# Mutating a minibinder against a Campylobacterota Zn-ribbon protein

The binder covered a surface of loops and helices on a DUF2116 family Zn-ribbon domain-containing protein from Campylobacterota, where a hydrophobic patch lies between polar edges. All structures and binding outcomes described here were computed, not measured.

Target sequence: MSNCPYCGKKIPMNKAFCSKSCKENYFQMVAIQIPQPFLKRIFIFCTLEQREIEIENFAKRHGWEHELVKKKINDYAIKFGYEE

Starting 94-residue minibinder: SDSEEDKIAKVFIQIFQALESLQKIVNDKSNVDDVAKTILDNLDKILKENPDLKKHIDKVAKAVKDIAKIPGITGKELLKKITFEVYKIKKAAS

Predicted starting complex, target first:
């Protein structure tokens, strides 16, 4: 068993993703680039409400899907040690 | 056995995961040649595990080498440019 790279569900070792949707979302998400200064600012200096607004505006500004941007930002927060 | 589509996807997942792991440790002081070497070493490991996907892996390796030659490029800029170029290579492979 391995874990789906997008959603984390357990999947057979011979599969790359649990679904076509996860595959599509994962490869769209890898093109999204989150600058570290932006990540630092929204987690250190924003309230939760301000952070959500900043994420929405960032996604709109770049033409990226909001839920993919949000997921990538949350994954990066864990990797870079920013607390929620 | 794995389908061709699953084999290709798994290789690109491994490549993107290696690039993301480097993102955590690469900083303003990182040497471009050291960053490029690390990526190429990861690609060599992936190639040994997936020799039938040499064509795709070689395209990524070529992109790494070409981008590393850009005058004045930093390790952070190299990672950013390589990630996007790998995305384009993966998209063309599907």
């Amino acid at each position: 068993m391995s874990n789906c790279p997008y959603c984390g569900k357990k999947i057979p070792m011979n599969k790359a993703f649990c679904s076509k949707s996860c595959k599509e979302n994962y490869f769209q998400m890898v093109a999204i680039q989150i600058p570290q200064p932006f990540l630092k600012r929204i987690f250190i200096f924003c309230t939760l409400e301000q952070r959500e607004i900043e994420i929405e505006n960032f996604a709109k500004r770049h033409g990226w899907e909001h839920e993919l941007v949000k997921k990538k930002i949350n994954d990066y927060a864990i990797k870079f040690g920013y607390e929620e | 056995s794995d389908s061709e589509e699953d084999k290709i996807a798994k290789v690109f997942i491994q490549i993107f995961q290696a690039l993301e792991s480097l993102q955590k440790i690469v900083n303003d002081k990182s040497n471009v040649d050291d960053v490029a070497k690390t990526i190429l070493d990861n690609l060599d490991k992936i190639l040994k595990e997936n020799p039938d996907l040499k064509k795709h892996i070689d395209k990524v390796a070529k992109a790494v080498k070409d981008i590393a030659k850009i005058p004045g490029i930093t390790g952070k800029e190299l990672l950013k440019k390589i990630t996007f170029e790998v995305y384009k290579i993966k998209k063309a492979a599907s």

In the starting model, binder A9, F12, I13 and F16 on helix 1, with Y87 and K90 on helix 4, covered the patch around target Y26, F27 and V30. At one edge, binder D2, D6 and K10 met the target's M13–A16 loop. At the other, binder E20, Q23 and K24 faced target Y76 and K79, while binder K80 touched target Q33. Each variant was made from the working design, the best so far, and compared with it.

## The M13–A16 loop and the hydrophobic patch

Against the target, the D6T/K90Y form was predicted to perform worse than the starting design. Threonine still lay against target K15 but lacked the aspartate's hydrogen bond to the backbone of target A16. Tyrosine, like the lysine before it, rested on target F27, while binder F12 lost contact with that ring. Either mutation could have been responsible.

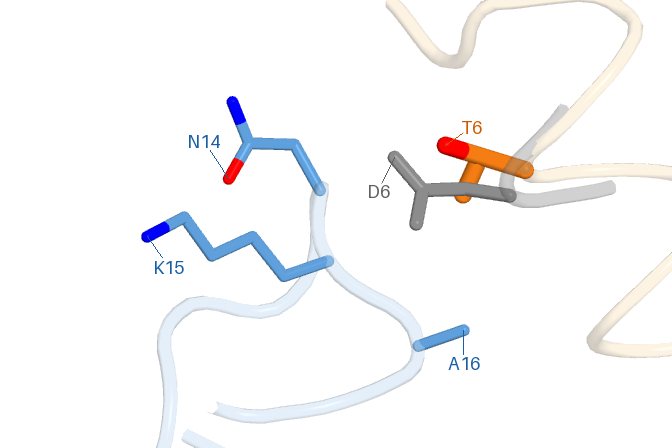
D6T beside target N14, K15 and A16, with the old side chain gray, the new one orange and target residues blue. Here and below, any dashes link polar atoms that lie close in one sampled model; the text goes by what most predictions agree on, which may be fewer bonds.

Engineered into the working design, D6S/K80F greatly loosened predicted binding. It removed the carboxylate beside target K15 and A16 and put an aromatic ring where the lysine had met target Q33. No reliable complex emerged, so the new contacts could not be assessed.

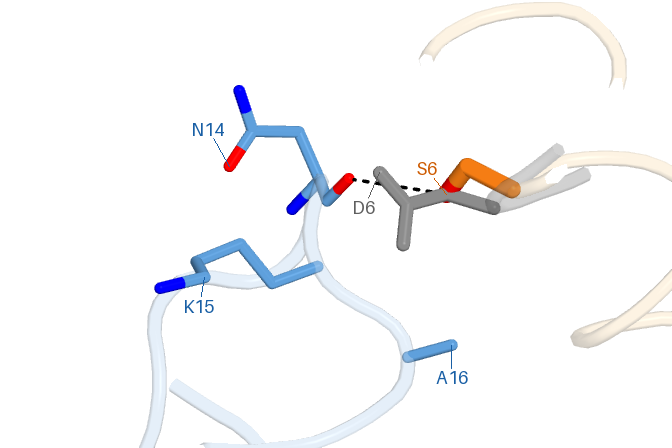
D6S with target N14, K15 and A16.

When K10Y/K24L was introduced, predicted binding was sharply weakened. Binder K10 had hydrogen-bonded to the backbone of target M13 and lain along target K15 and A16, while binder K24 had touched target K79. A rigid tyrosine may follow that loop less well than a flexible lysine, but the binder's placement was uncertain and the mutations were not separated.

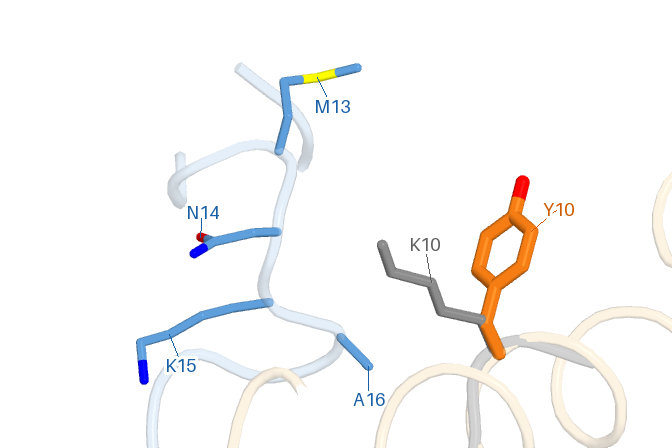
K10Y with the target loop from M13 to A16.

The F16M/K24D form was also expected to perform far worse than the working design. It exchanged the ring covering target F27 and V30 for a flexible chain and reversed the charge at binder position 24. Losing aromatic packing plausibly contributed, although no dependable binding geometry was obtained.

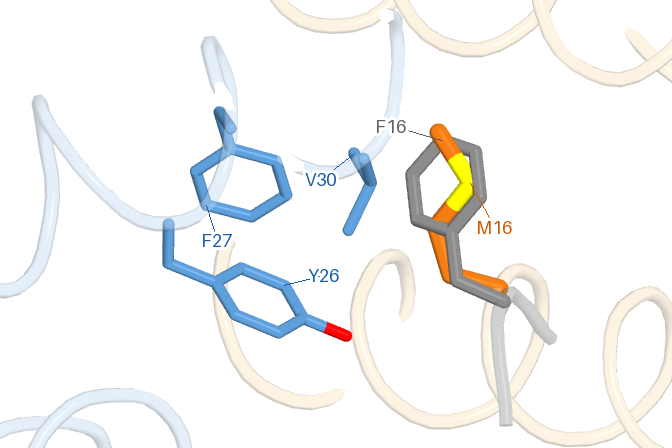
F16M with target Y26, F27 and V30.

## The two polar edges

The Q23E/K80P mutations tightened predicted binding, and this variant became the working design. Glutamate kept the glutamine's hydrogen bond to target Y76 and also packed against it, bringing a negative charge near target K79. Proline, on helix 4, only grazed target Q33, where lysine had packed and made a backbone hydrogen bond. This comparison could not divide the gain between them.

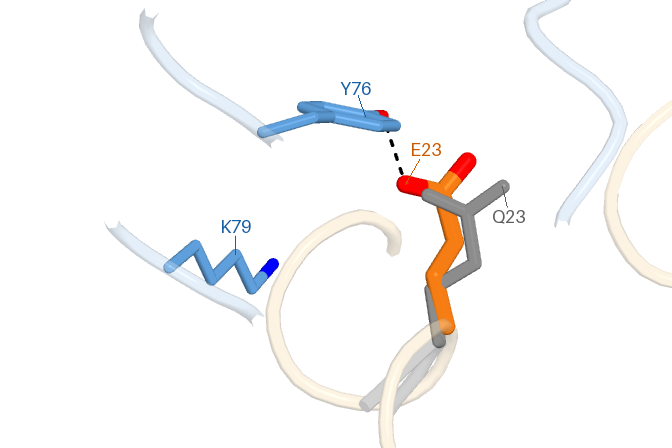
Q23E with target Y76 and K79.

With K10A/K90F added, modelled binding was greatly weakened, and the binder could not be placed with confidence. Alanine lacks the reach with which binder K10 had bonded to the backbone of target M13 and lined N14–A16. Phenylalanine replaced the lysine resting on target F27, so the loss could have arisen at either site.

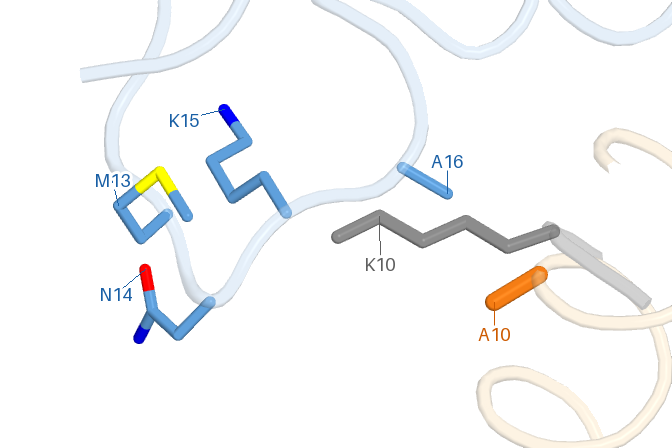
K10A with target M13, N14, K15 and A16.

The S1E form was predicted to perform on a par with the working design and was not retained. Serine had made no persistent target contact, and glutamate merely brushed target N14, consistent with a terminus at the margin of the interface.

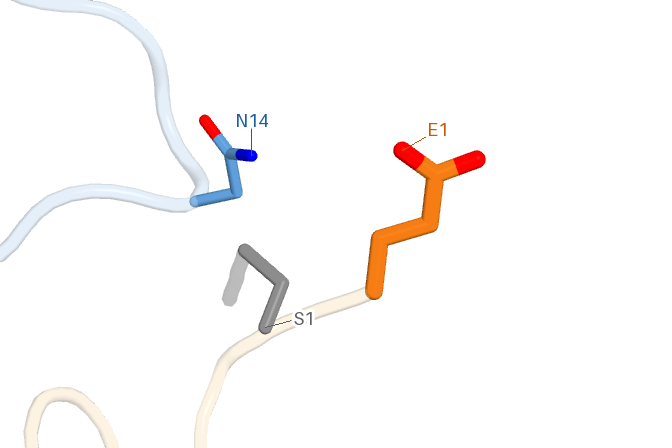
S1E near target N14, with the old binder superimposed on the new pose.

## The hydrophobic patch and helix 4

Engineered into the working design, I13M severely loosened predicted binding. Methionine contacted the same target residues as isoleucine: P5, F17 and Y26. However, binder D2 lost target N14, and binder K10 lost both its bond to target M13 and its contact with target K15. The compact, branched isoleucine probably seated helix 1 in a way that the longer methionine could not.

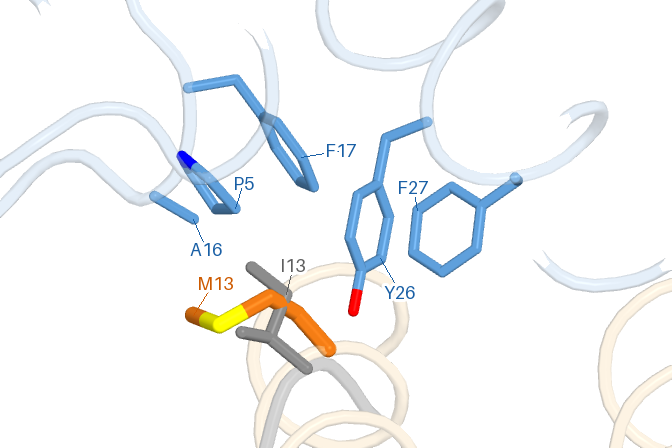
I13M among target P5, A16, F17, Y26 and F27.

When F84S was introduced, predicted binding improved, and the mutation was carried forward. Both side chains made only marginal contact with target Q33, so local contacts did not explain the gain. Elsewhere, binder Y87 regained its packing on target F27, while binder E23 stopped packing against target Y76. Removing the bulky ring may have let helix 4 settle better over the patch.

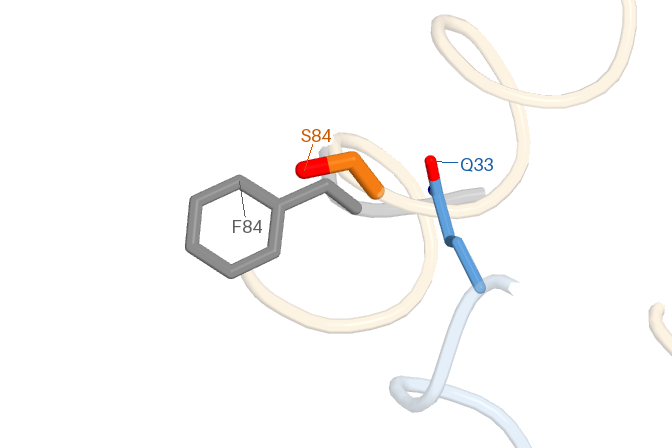
F84S beside target Q33.

## The Y76–F80 helix and the flanking loops

The E23D form was predicted to perform worse than the working design. Binder E23 now made a hydrogen bond to target Y76 and a salt bridge with target K79, and aspartate kept only the former. Binder E20 gained contact with target Y76, but binder Y87 lost target F27. The shorter side chain apparently could not span both partners, despite having the same charge.

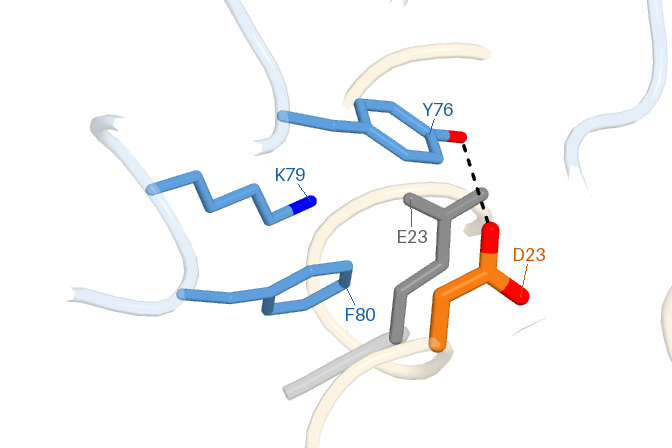
E23D with target Y76, K79 and F80.

The D6E/K24L mutations greatly loosened predicted binding. Glutamate traded the aspartate's packing on target K15 for a hydrogen bond to the backbone of target A16, and leucine touched target K79 as well as the lysine's partner, target F80. The salt bridge to target K79 passed from binder E23 to E20, which lost its backbone hydrogen bond there, and binder Y87 left target F27. These shifts may have outweighed the new contacts.

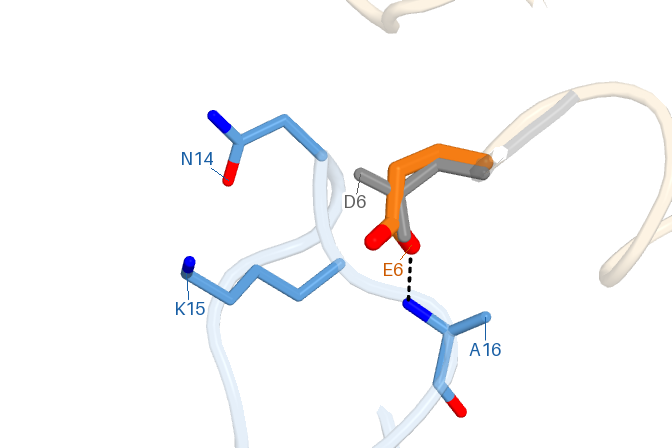
D6E with target N14, K15 and A16.

When E23Q restored the original glutamine, predicted binding was greatly weakened. The neutral amide only skimmed target Q36 and Y76, making neither the hydrogen bond nor the salt bridge. Because the two side chains are similar in size, this suggested that the charge helped anchor a long polar residue here.

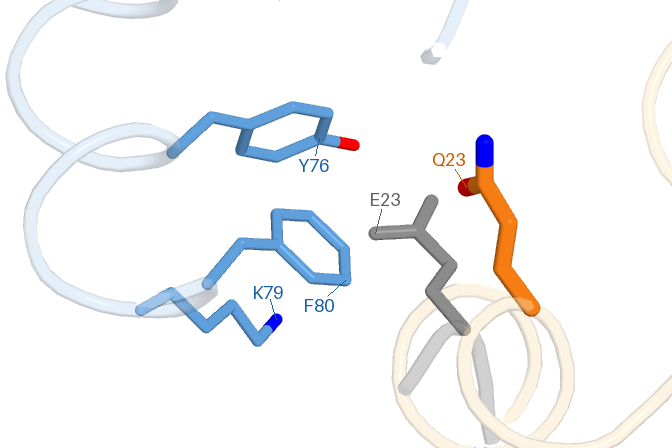
E23Q with target Y76, K79 and F80.

Against the target, the D2S/P80Q form was expected to perform far worse than the working design. Serine gave up the aspartate's contact with target N14, which binder K10 also lost. Glutamine retained the backbone hydrogen bond to target Q33 that proline made in the working design, and added packing. The effects at the two sites could not be separated here.

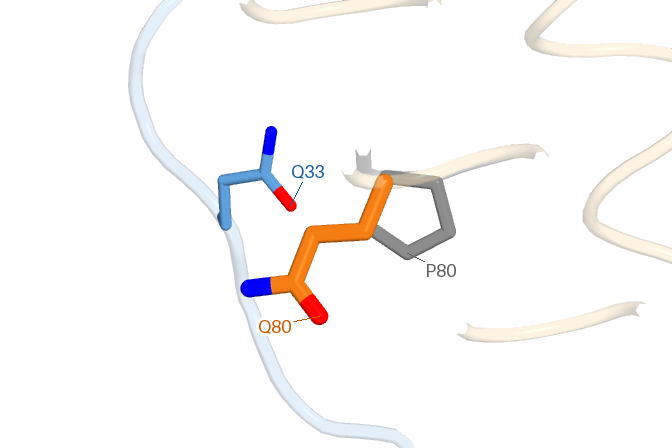
P80Q beside target Q33.

Engineered into the working design, E23F/S84Q sharply loosened predicted binding. Phenylalanine exchanged the glutamate's polar bonds for packing on target Q36, Y76 and F80. Glutamine, like serine, hardly reached target Q33, and binder K10 lost target N14. Extra bulk at either position may have disturbed the fit.

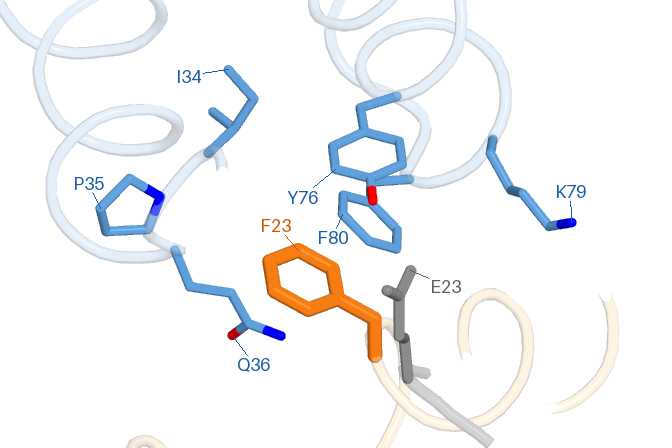
E23F with target I34, P35, Q36, Y76, K79 and F80.

When E23V was introduced, predicted binding was essentially unchanged, and the working design kept glutamate. Valine packed on target Y76 and F80 and made a backbone hydrogen bond with target Q36. Binder E20 traded its backbone bond with target K79 for a hydrogen bond and packing with target Y76, and binder E5 gained contact with target K23. The salt bridge at binder position 23 thus appeared dispensable when a compact side chain and its neighbours compensated.

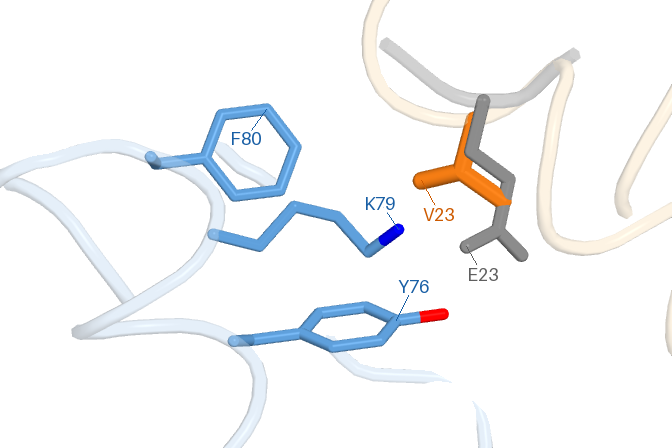
E23V with target Y76, K79 and F80.

The Q17F/K24G form was predicted to perform far worse than the working design. Glutamine had lightly touched target Y26, whereas phenylalanine found no stable partner. Glycine only grazed target Q36 and F80, losing the lysine's packing on the latter, and binder E23 lost its salt bridge. Glycine may also have destabilized helix 1, although its effect was not isolated.

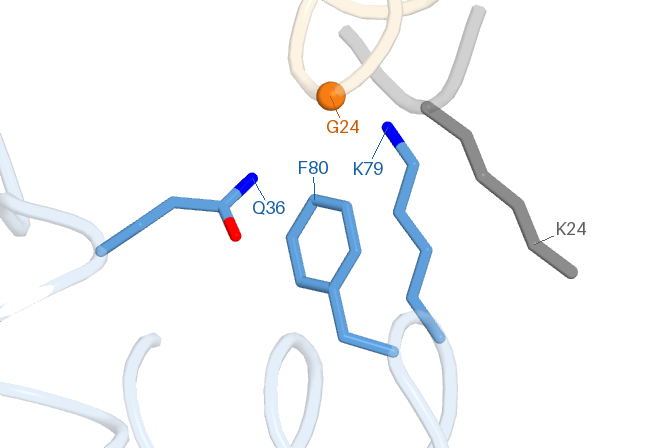
K24G with target Q36, K79 and F80.

On its own, P80Q greatly loosened predicted binding, so a large loss did not require D2S. Glutamine again kept the backbone bond and added packing on target Q33, and binder S84 gained a hydrogen bond to that residue. Binder E23 and K24 gained packing on target Y76 and K79, respectively, but the E23 salt bridge disappeared. Proline's constrained backbone may have mattered more than these added contacts.

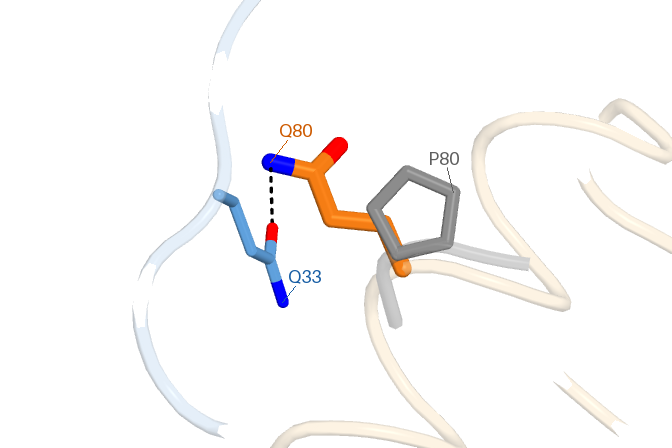
The single mutation P80Q with target Q33.

## The whole interface

The best design carried Q23E/K80P/F84S. It was predicted to bind far better than the starting design, with a confidently modelled interface.

Final sequence: SDSEEDKIAKVFIQIFQALESLEKIVNDKSNVDDVAKTILDNLDKILKENPDLKKHIDKVAKAVKDIAKIPGITGKELLPKITSEVYKIKKAAS

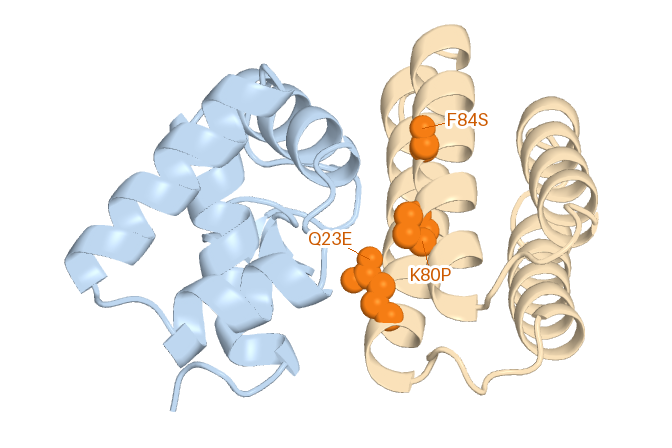
The final complex, with the target pale blue, the binder pale orange and side chains differing from the start as orange spheres.

The predictions favored a hydrophobic center, with branched binder I13 against target P5, F17 and Y26, and binder A9, F12, F16, Y87 and K90 around target F27. Along the target's M13–A16 loop, they favored keeping binder D2, D6 and the long, hydrogen-bonding K10. Support for binder D2, D6, K10, F16, K24 and K90 was less direct, because each was changed only in pairs.

Facing target Y76 and K79, binder position 23 was best served by glutamate, with valine a comparable alternative. Near target Q33, the predictions favored proline at binder position 80 and a small serine at 84. They argued against methionine at 13, aspartate or glutamine at 23, glutamine at 80, and adding local contacts at the expense of the fit elsewhere.